# Reading a nanobody's interface with a bacterial cupin

The surface that this nanobody covered on its target, a bacterial cupin type-2 domain-containing protein, consisted mostly of loops. It brought together the N-terminal segment, a short strand with its adjoining loop, and a proline-containing stretch near the C-terminus.

Target sequence: MVIDWSKLPAVPGMRPGSVRRGICADQISAVQIEVAADAEFDGKTHWHEHEQILVVVSGFCKIVIDGQTMTARQGDLVFFPSKSRHAVIGTGPEGCVYYELFAPARPDQLPGWVGSSPLRFD

Starting nanobody: EVQLVESGGGLVQPGGSLTLSCAASGSLSDYYGLAWYRQAPGKKRELVAGIVIEAFTFYMDSVKGRFTISRDNAKNSVYLQMNSLRAEDTAVYYCAAIRLGKDGRLYWGQGTLVTVSS

Structure prediction before any mutation:
């Protein structure tokens, strides 16, 4: 099955100026995040049990993982180990689009989710 | 404009089985996803199982291997097959749906009661 993200419901992402679309299967889930150039970033990290991959589709984003800051650009893949303290902390002048993949699956990111978030904060 | 009608609830003994049905208005191809939620007395409503984009299924951990969600496009219906039922599965079960399109508005059915008791 080929997913057309443009047909999926768009909901507000984690930070102001971002939009999330998602799918969820039994063991893996995926979201598309669109980040506007003027999106707001608070630098606050979070962690979760899920392993996570971020793939930059366009633009670039600044990322922190366990205190290490890096820039990821179009075509880059970023791996977040389970329980790593991480956040997207910035973007470029054109914003960015990236995919995030999670294992195990994160149904909490679906539109209309009712229930607890697996996100934890120190 | 979305109508969801659940059926199939009832009284069943532990270890028994039930099939819940949710008839949805329109065509199932117009939906992003359909899911079953449940609410036990004194507890918050929680996701049980979902199916998105026709084929991606997911389950809460406590029902994996016991419950199966499926859909029948010809009948515009989604099913929850519940096997090996336990007392803690007692709840009102709700069908929920989200249309394809611009927003993530969640529509609810009226609920169907499942009681698992000796």
């Amino acid at each position: 099955m080929v997913i057309d993200w443009s047909k999926l419901p768009a909901v507000p992402g984690m930070r102001p100026g971002s939009v999330r679309r998602g799918i969820c299967a039994d063991q893996i889930s995926a979201v598309q995040i669109e980040v506007a150039a003027d999106a707001e970033f608070d630098g606050k990290t979070h962690w979760h049990e899920h392993e996570q991959i971020l793939v930059v589709v366009s633009g670039f984003c600044k990322i922190v993982i366990d205190g290490q800051t890096m820039t990821a650009r179009q075509g880059d893949l970023v791996f977040f180990p389970s329980k790593s303290r991480h956040a997207v902390i910035g973007t470029g002048p054109e914003g960015c689009v990236y995919y995030e993949l999670f294992a195990p699956a994160r149904p909490d990111q679906l539109p209309g989710w009712v229930g607890s978030s697996p996100l934890r904060f120190d | 404009e979305v109508q969801l009608v659940e059926s199939g609830g009832g009284l069943v003994q532990p270890g028994g089985s039930l099939t819940l049905s949710c008839a949805a208005s329109g065509s199932l191809s117009d939906y992003y996803g359909l899911a079953w939620y449940r609410q036990a007395p004194g507890k918050k409503r929680e996701l049980v199982a979902g199916i998105v984009i026709e084929a991606f299924t997911f389950y809460m951990d406590s029902v994996k291997g016991r419950f199966t969600i499926s859909r029948d496009n010809a009948k515009n219906s989604v099913y929850l097959q519940m096997n090996s039922l336990r007392a803690e599965d007692t709840a009102v079960y709700y069908c929920a749906a989200i249309r394809l399109g611009k927003d993530g508005r969640l529509y609810w059915g009226q609920g169907t009661l499942v009681t698992v008791s000796s």

All structures and outcomes here were computed, and none was confirmed by experiment. Numbering runs sequentially along each chain, without an antibody scheme. Every mutation was in the binder, and each variant was made from and compared with the best design so far.

## CDR1, CDR2 and the CDR3 rim

The first variant was T57D/D103F. In CDR2, T57 shared a backbone hydrogen bond with target D26, while D103 in CDR3 grazed target P9 and A10. The result was a poorer predicted binder. Both positions kept their contacts, but binder I53 lost its packing against target I3 and I23. An aspartate near target D26 may have been electrostatically unfavorable, though neither mutation was tested alone.

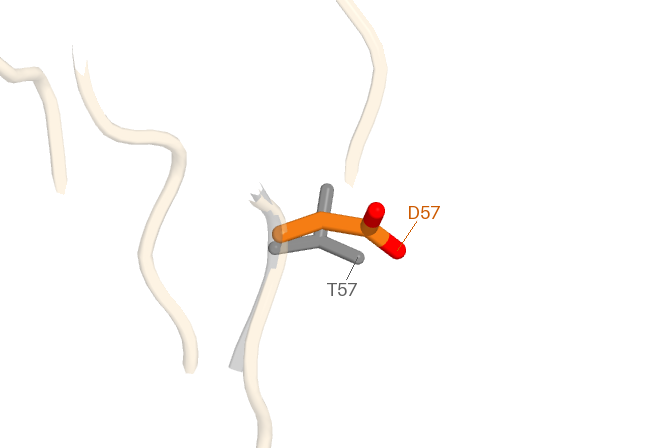
T57D, with the old side chain gray and the new one orange; target residues, blue in other close-ups, are too distant to be drawn. These views use one predicted model apiece and draw its polar contacts as dashes; the text follows the consensus of the predictions, so the two can differ.

Y32K replaced a CDR1 tyrosine that rested against target L8, P9 and P111 and hydrogen-bonded to the backbone of target G22. This made a far poorer predicted binder, which could not be placed reliably on the target. The tyrosine bridged all three parts of the surface, which a flexible, charged lysine probably could not do.

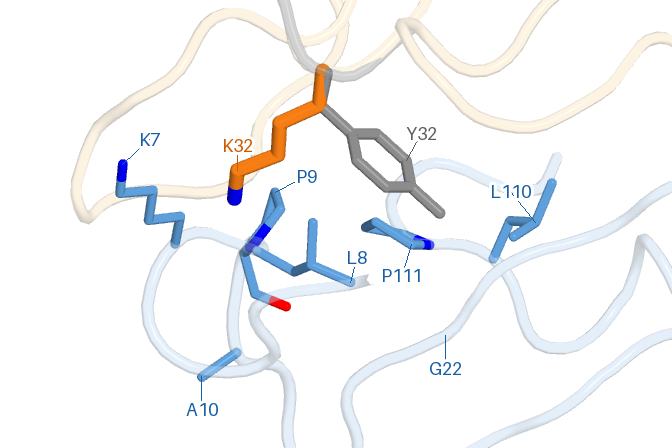
Y32K, overlaid on the earlier pose, with target K7, L8, P9, A10, G22, L110 and P111.

F58L/L106F changed a CDR2 ring lying against target C24, P107 and L110, and a CDR3 leucine touching target G112. It was a poorer predicted binder. F106 still met target G112, but L58 reached only target P107, suggesting that leucine covered this patch less well than a ring.

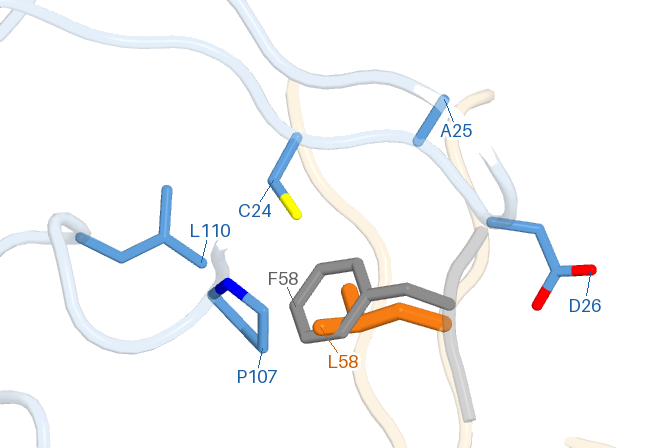
F58L beside target C24, A25, D26, P107 and L110.

Y32S/G101R altered the bridging tyrosine and a CDR3 glycine that skimmed target K7, L8 and P9. A much poorer predicted binder resulted, with an uncertain binding position. Loss of the ring was a plausible cause, although arginine near target K7 could have contributed.

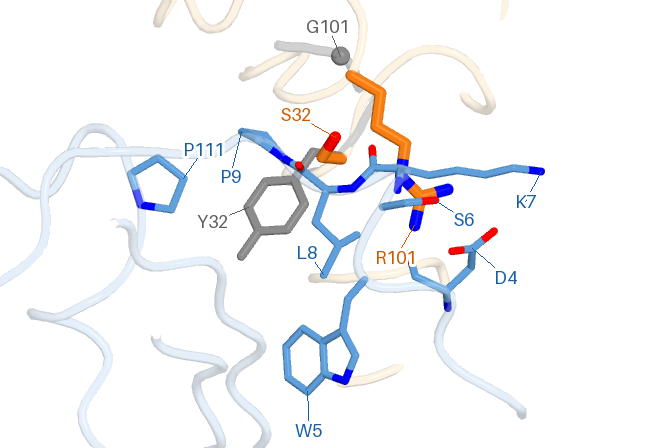
Y32S/G101R, overlaid on the earlier pose, with target D4 through P9 and P111.

In F56E/D103V, the original phenylalanine covered target M1, I3, I23 and A25, and the aspartate lay at the edge of target P9 and A10. The variant was a far poorer predicted binder and gave no dependable complex. Burying a carboxylate among nonpolar side chains is costly and may explain this.

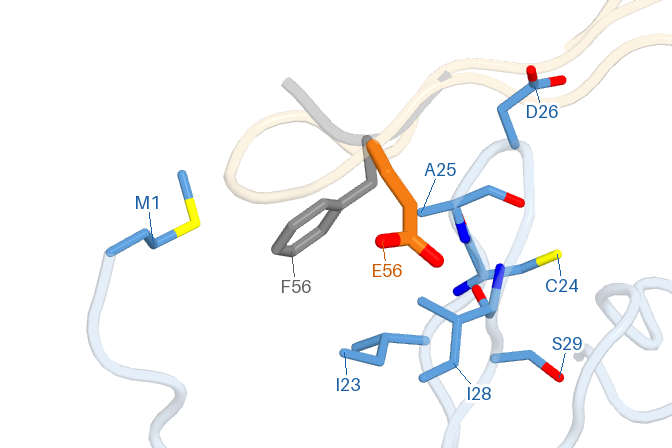
F56E, overlaid on the earlier pose, near target M1, I23, C24, A25 and D26.

F58H/G104Q exchanged the ring on target C24, P107 and L110, and a glycine that brushed target P9, V11, P111 and G112. Predicted binding was about the same, and neither mutation was kept. H58 touched target C24 and P107 and hydrogen-bonded to the C24 backbone. Q104 bonded to the backbone of target A10 and met target V11, while the backbone of binder Y59 bonded to target D26. These gains may have been offset by binder I53 losing target M1, I3 and I23.

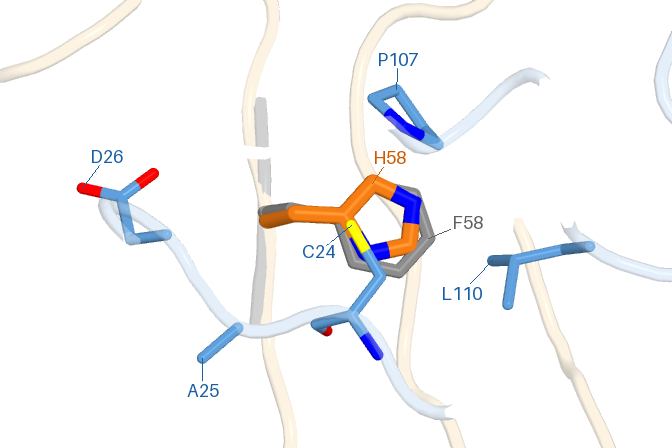
F58H with target C24, A25, D26, P107 and L110.

## The hydrophobic patch under CDR2

I53V/F56N changed two residues that shared target M1, I3 and I23, with I53 also reaching target L8 and F56 target A25. The pair gave a far poorer predicted binder whose contacts could not be assigned with confidence. Shortening one side chain and making the other polar probably left the patch badly covered.

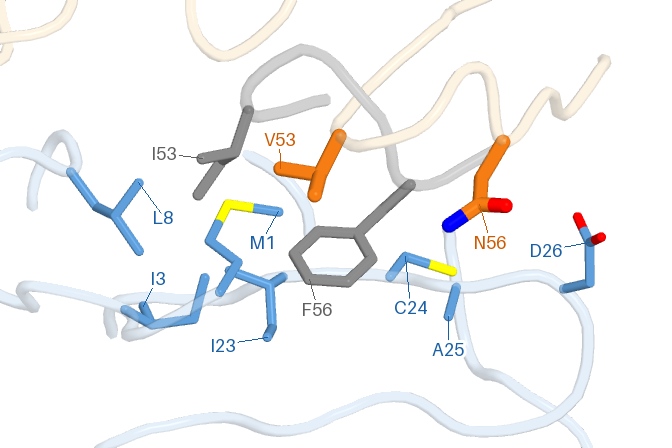
I53V/F56N among target M1, I3, L8, I23, C24, A25 and D26.

F56L/F58E replaced both CDR2 phenylalanines, one on the patch around target I23 and the other on target C24, P107 and L110. This too was a far poorer predicted binder, without a trustworthy placement. Leucine preserved nonpolar character, so the charge at binder position 58 seemed the likelier cause.

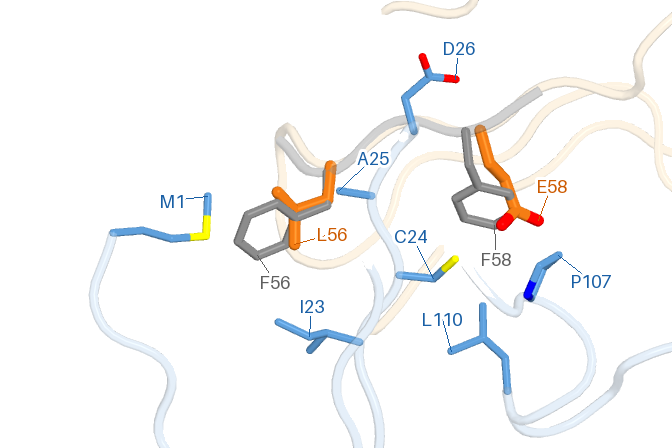
F56L/F58E with target M1, I23, C24, A25, D26, P107 and L110.

The same two rings, lying on either side of the target's short strand, were changed in F56W/F58P. The predicted binder was again much poorer, and its orientation was unresolved. Tryptophan may have crowded the patch, or proline may have distorted the backbone next to binder T57.

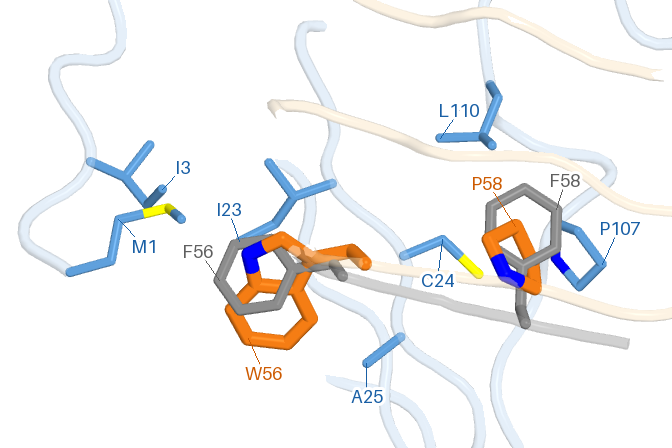
F56W/F58P with target M1, I3, I23, C24, A25, P107 and L110.

I53L/F56L placed leucines at the two positions that together covered target M1, I3, L8, I23 and A25. It was a better predicted binder and replaced the start as the best design so far. L53 met target M1 and L8, L56 met target M1, I23 and A25, and binder V52 newly reached target I23. Each leucine touched less than its predecessor, so the benefit may have come from how the whole loop fitted. Leucine at 56 was evidently acceptable here, which strengthened the suspicion about F58E.

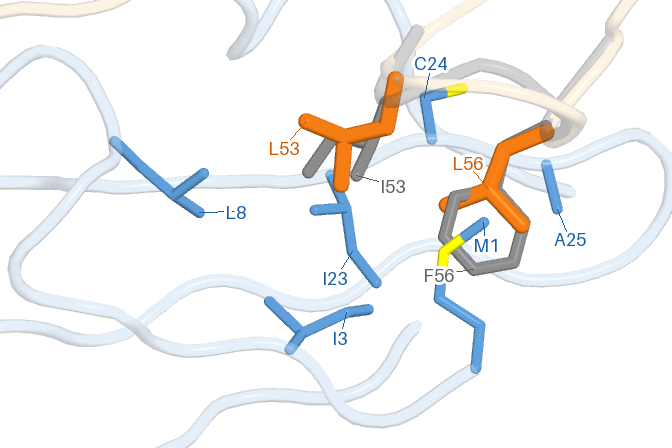
I53L/F56L against target M1, I3, L8, I23, C24 and A25.

On that background, Y32V/L53M changed the tyrosine, now also touching target L110, and the leucine on target M1 and L8. The outcome was a far poorer predicted binder with no reliable arrangement. This matched the earlier losses of the ring at 32, although the methionine's share was unknown.

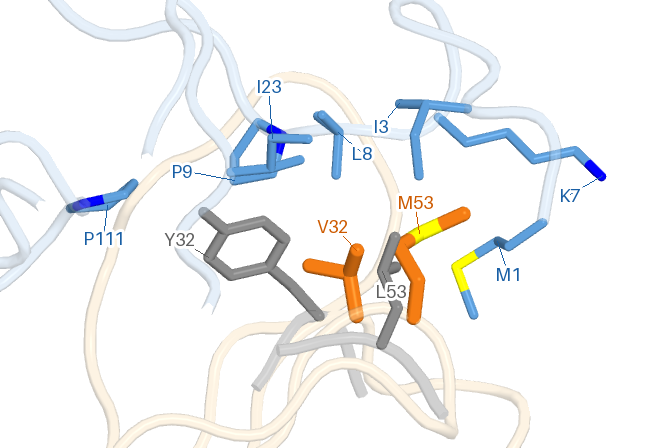
Y32V/L53M, overlaid on the earlier pose, with target M1, I3, K7, L8, P9, I23 and P111.

## CDR3 along the target's N-terminal segment

G101Y added a ring where glycine had only skirted target K7 through A10. The variant was about as good a predicted binder as the best design so far and was not carried forward. Y101 lay against target K7 and shared a backbone hydrogen bond with it, but these contacts brought no clear benefit.

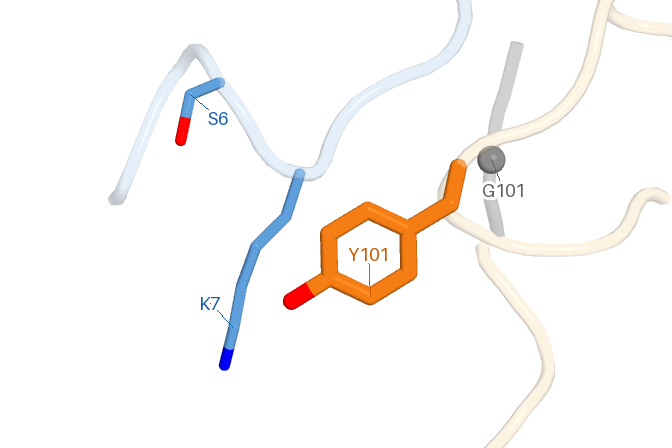
G101Y next to target S6 and K7.

K102S shortened a residue whose backbone was hydrogen-bonded to that of target A10. A better predicted binder emerged, and the mutation was kept. S102 only grazed target P9 and A10. Elsewhere, binder Y37 traded packing on target V114 for a hydrogen bond to the backbone of target G112, binder L53 reached target I3, and binder M60 met target W113. Removing a long, charged side chain may have let the wider interface settle.

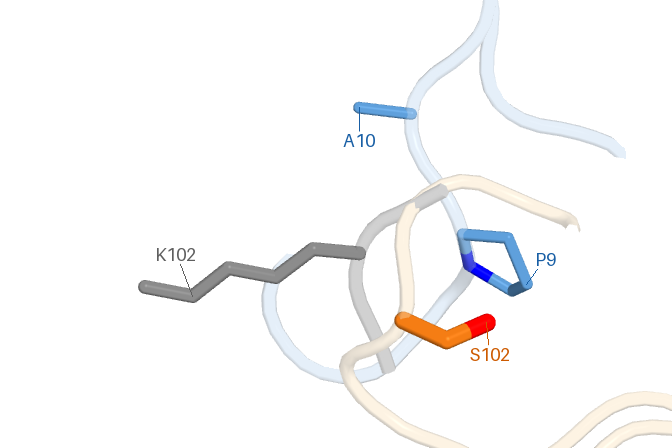
K102S next to target P9 and A10.

## The strand and its flanking loops

T57V/F58W altered the threonine bonded to the backbone of target D26 and the ring on target C24, P107 and L110. The predicted binder was poorer. V57 kept the bond, W58 spread over target C24, A25, D26 and P107, and binder K64 formed a salt bridge with target D26. However, position 58 lost target L110, binder M60 lost target P107 and W113, and binder L100 lost target K7. The larger ring may have shifted the nanobody.

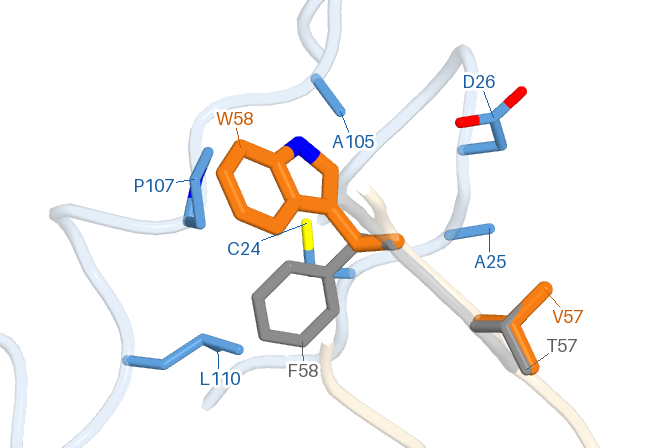
T57V/F58W with target C24, A25, D26, A105, P107 and L110.

S102R put a positive charge where serine lightly touched target P9 and A10. It produced a poorer predicted binder. The backbone bond to target A10 returned, and binder Y32, Y37 and L47 gained packing on target L110, V114 and P107, respectively. Yet Y37 lost its bond to target G112, and binder M60 left target P107 and W113. As with lysine, a long cationic side chain seemed to suit this position less than serine.

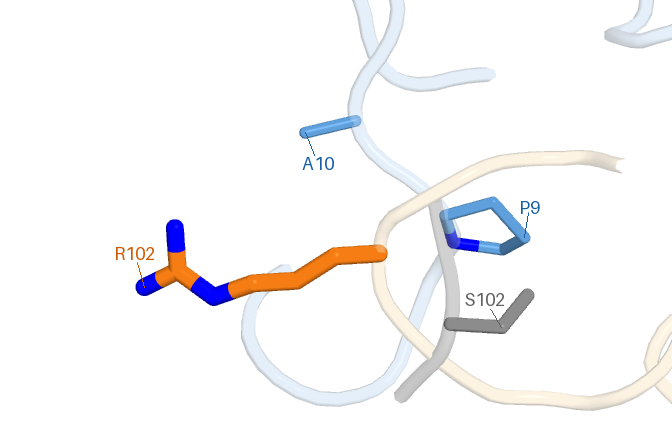
S102R beside target P9 and A10.

Y32F/F58R removed the hydroxyl from the tyrosine bonded to target G22 and replaced the ring on target C24, P107 and L110. This was a poorer predicted binder. F32 touched target L8, P9 and L110 without the hydrogen bond, while R58 touched target P107 and bonded to the backbone of target D26. Binder K64 gained a salt bridge to target D26, but binder L47 and M60 lost target W113, and M60 also lost target P107. New polar contacts apparently did not repay the losses.

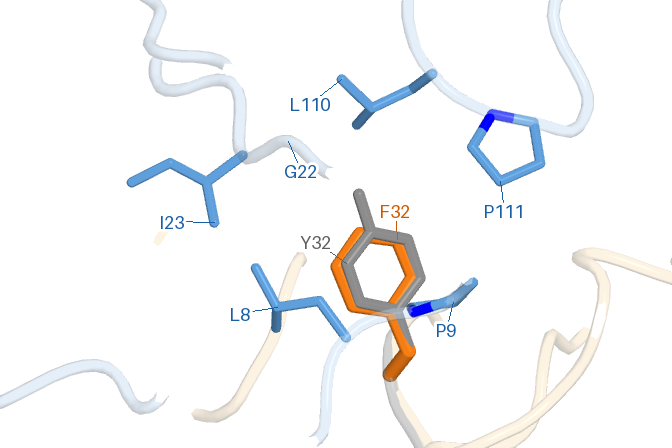
Y32F among target L8, P9, G22, I23, L110 and P111.

R99L/G101Y changed an arginine that brushed target P9 and the glycine that by now shared a backbone hydrogen bond with target K7. Together they made a better predicted binder, and both were kept. L99 still only brushed target P9, while Y101 retained the bond and added packing against target K7. G101Y had been neutral alone, which pointed toward R99L, but that comparison preceded K102S. The contacts did not clearly explain the gain.

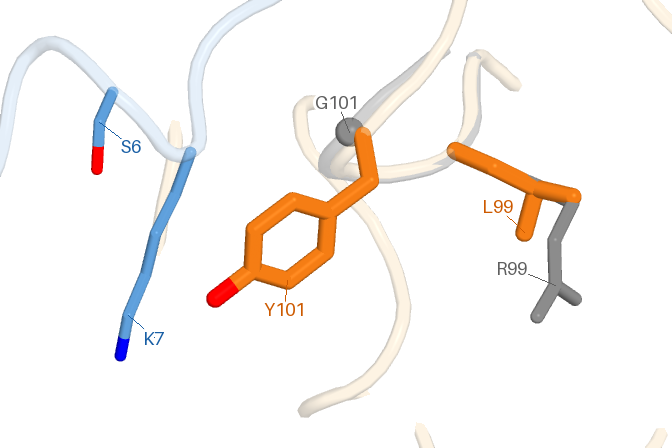
R99L/G101Y with target S6 and K7.

## The whole interface

The best design overall carried I53L/F56L/R99L/G101Y/K102S. It was a far better predicted binder than the start, with a confidently modelled interface in which S102 also made the backbone bond to target A10.

Final nanobody: EVQLVESGGGLVQPGGSLTLSCAASGSLSDYYGLAWYRQAPGKKRELVAGIVLEALTFYMDSVKGRFTISRDNAKNSVYLQMNSLRAEDTAVYYCAAILLYSDGRLYWGQGTLVTVSS

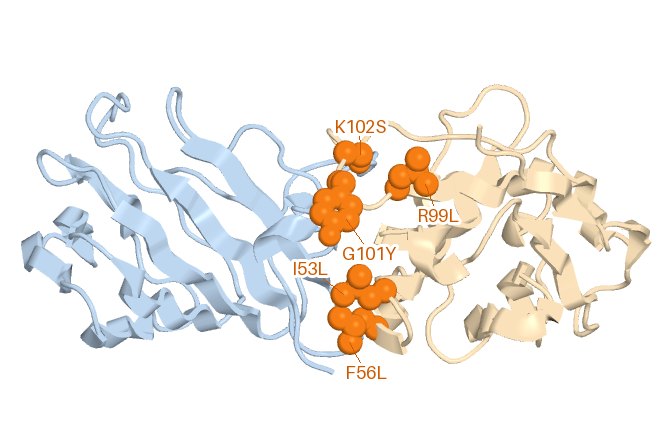
The final complex, with the target pale blue, the binder pale orange and side chains that differ from the start as orange spheres.

Against this target, the predictions favored an interface carried by binder positions 32, 53, 56 and 58. Tyrosine suited 32, where it lay on target L8, P9 and P111 and bonded to target G22. Paired leucines at 53 and 56 suited the nonpolar patch around target M1 and I23. At 58, a medium-sized ring fitted against target C24 and P107: phenylalanine was retained, and histidine was tolerated alongside G104Q. Around this core, the predictions favored serine at 102, leucine at 99 together with tyrosine at 101, and framework contact with target W113.

They argued against losing the ring at 32 or placing a long positive side chain at 102. With less certainty, because the mutations came in pairs, they also disfavored polar or very bulky residues at 56, and charged, aliphatic or oversized ones at 58.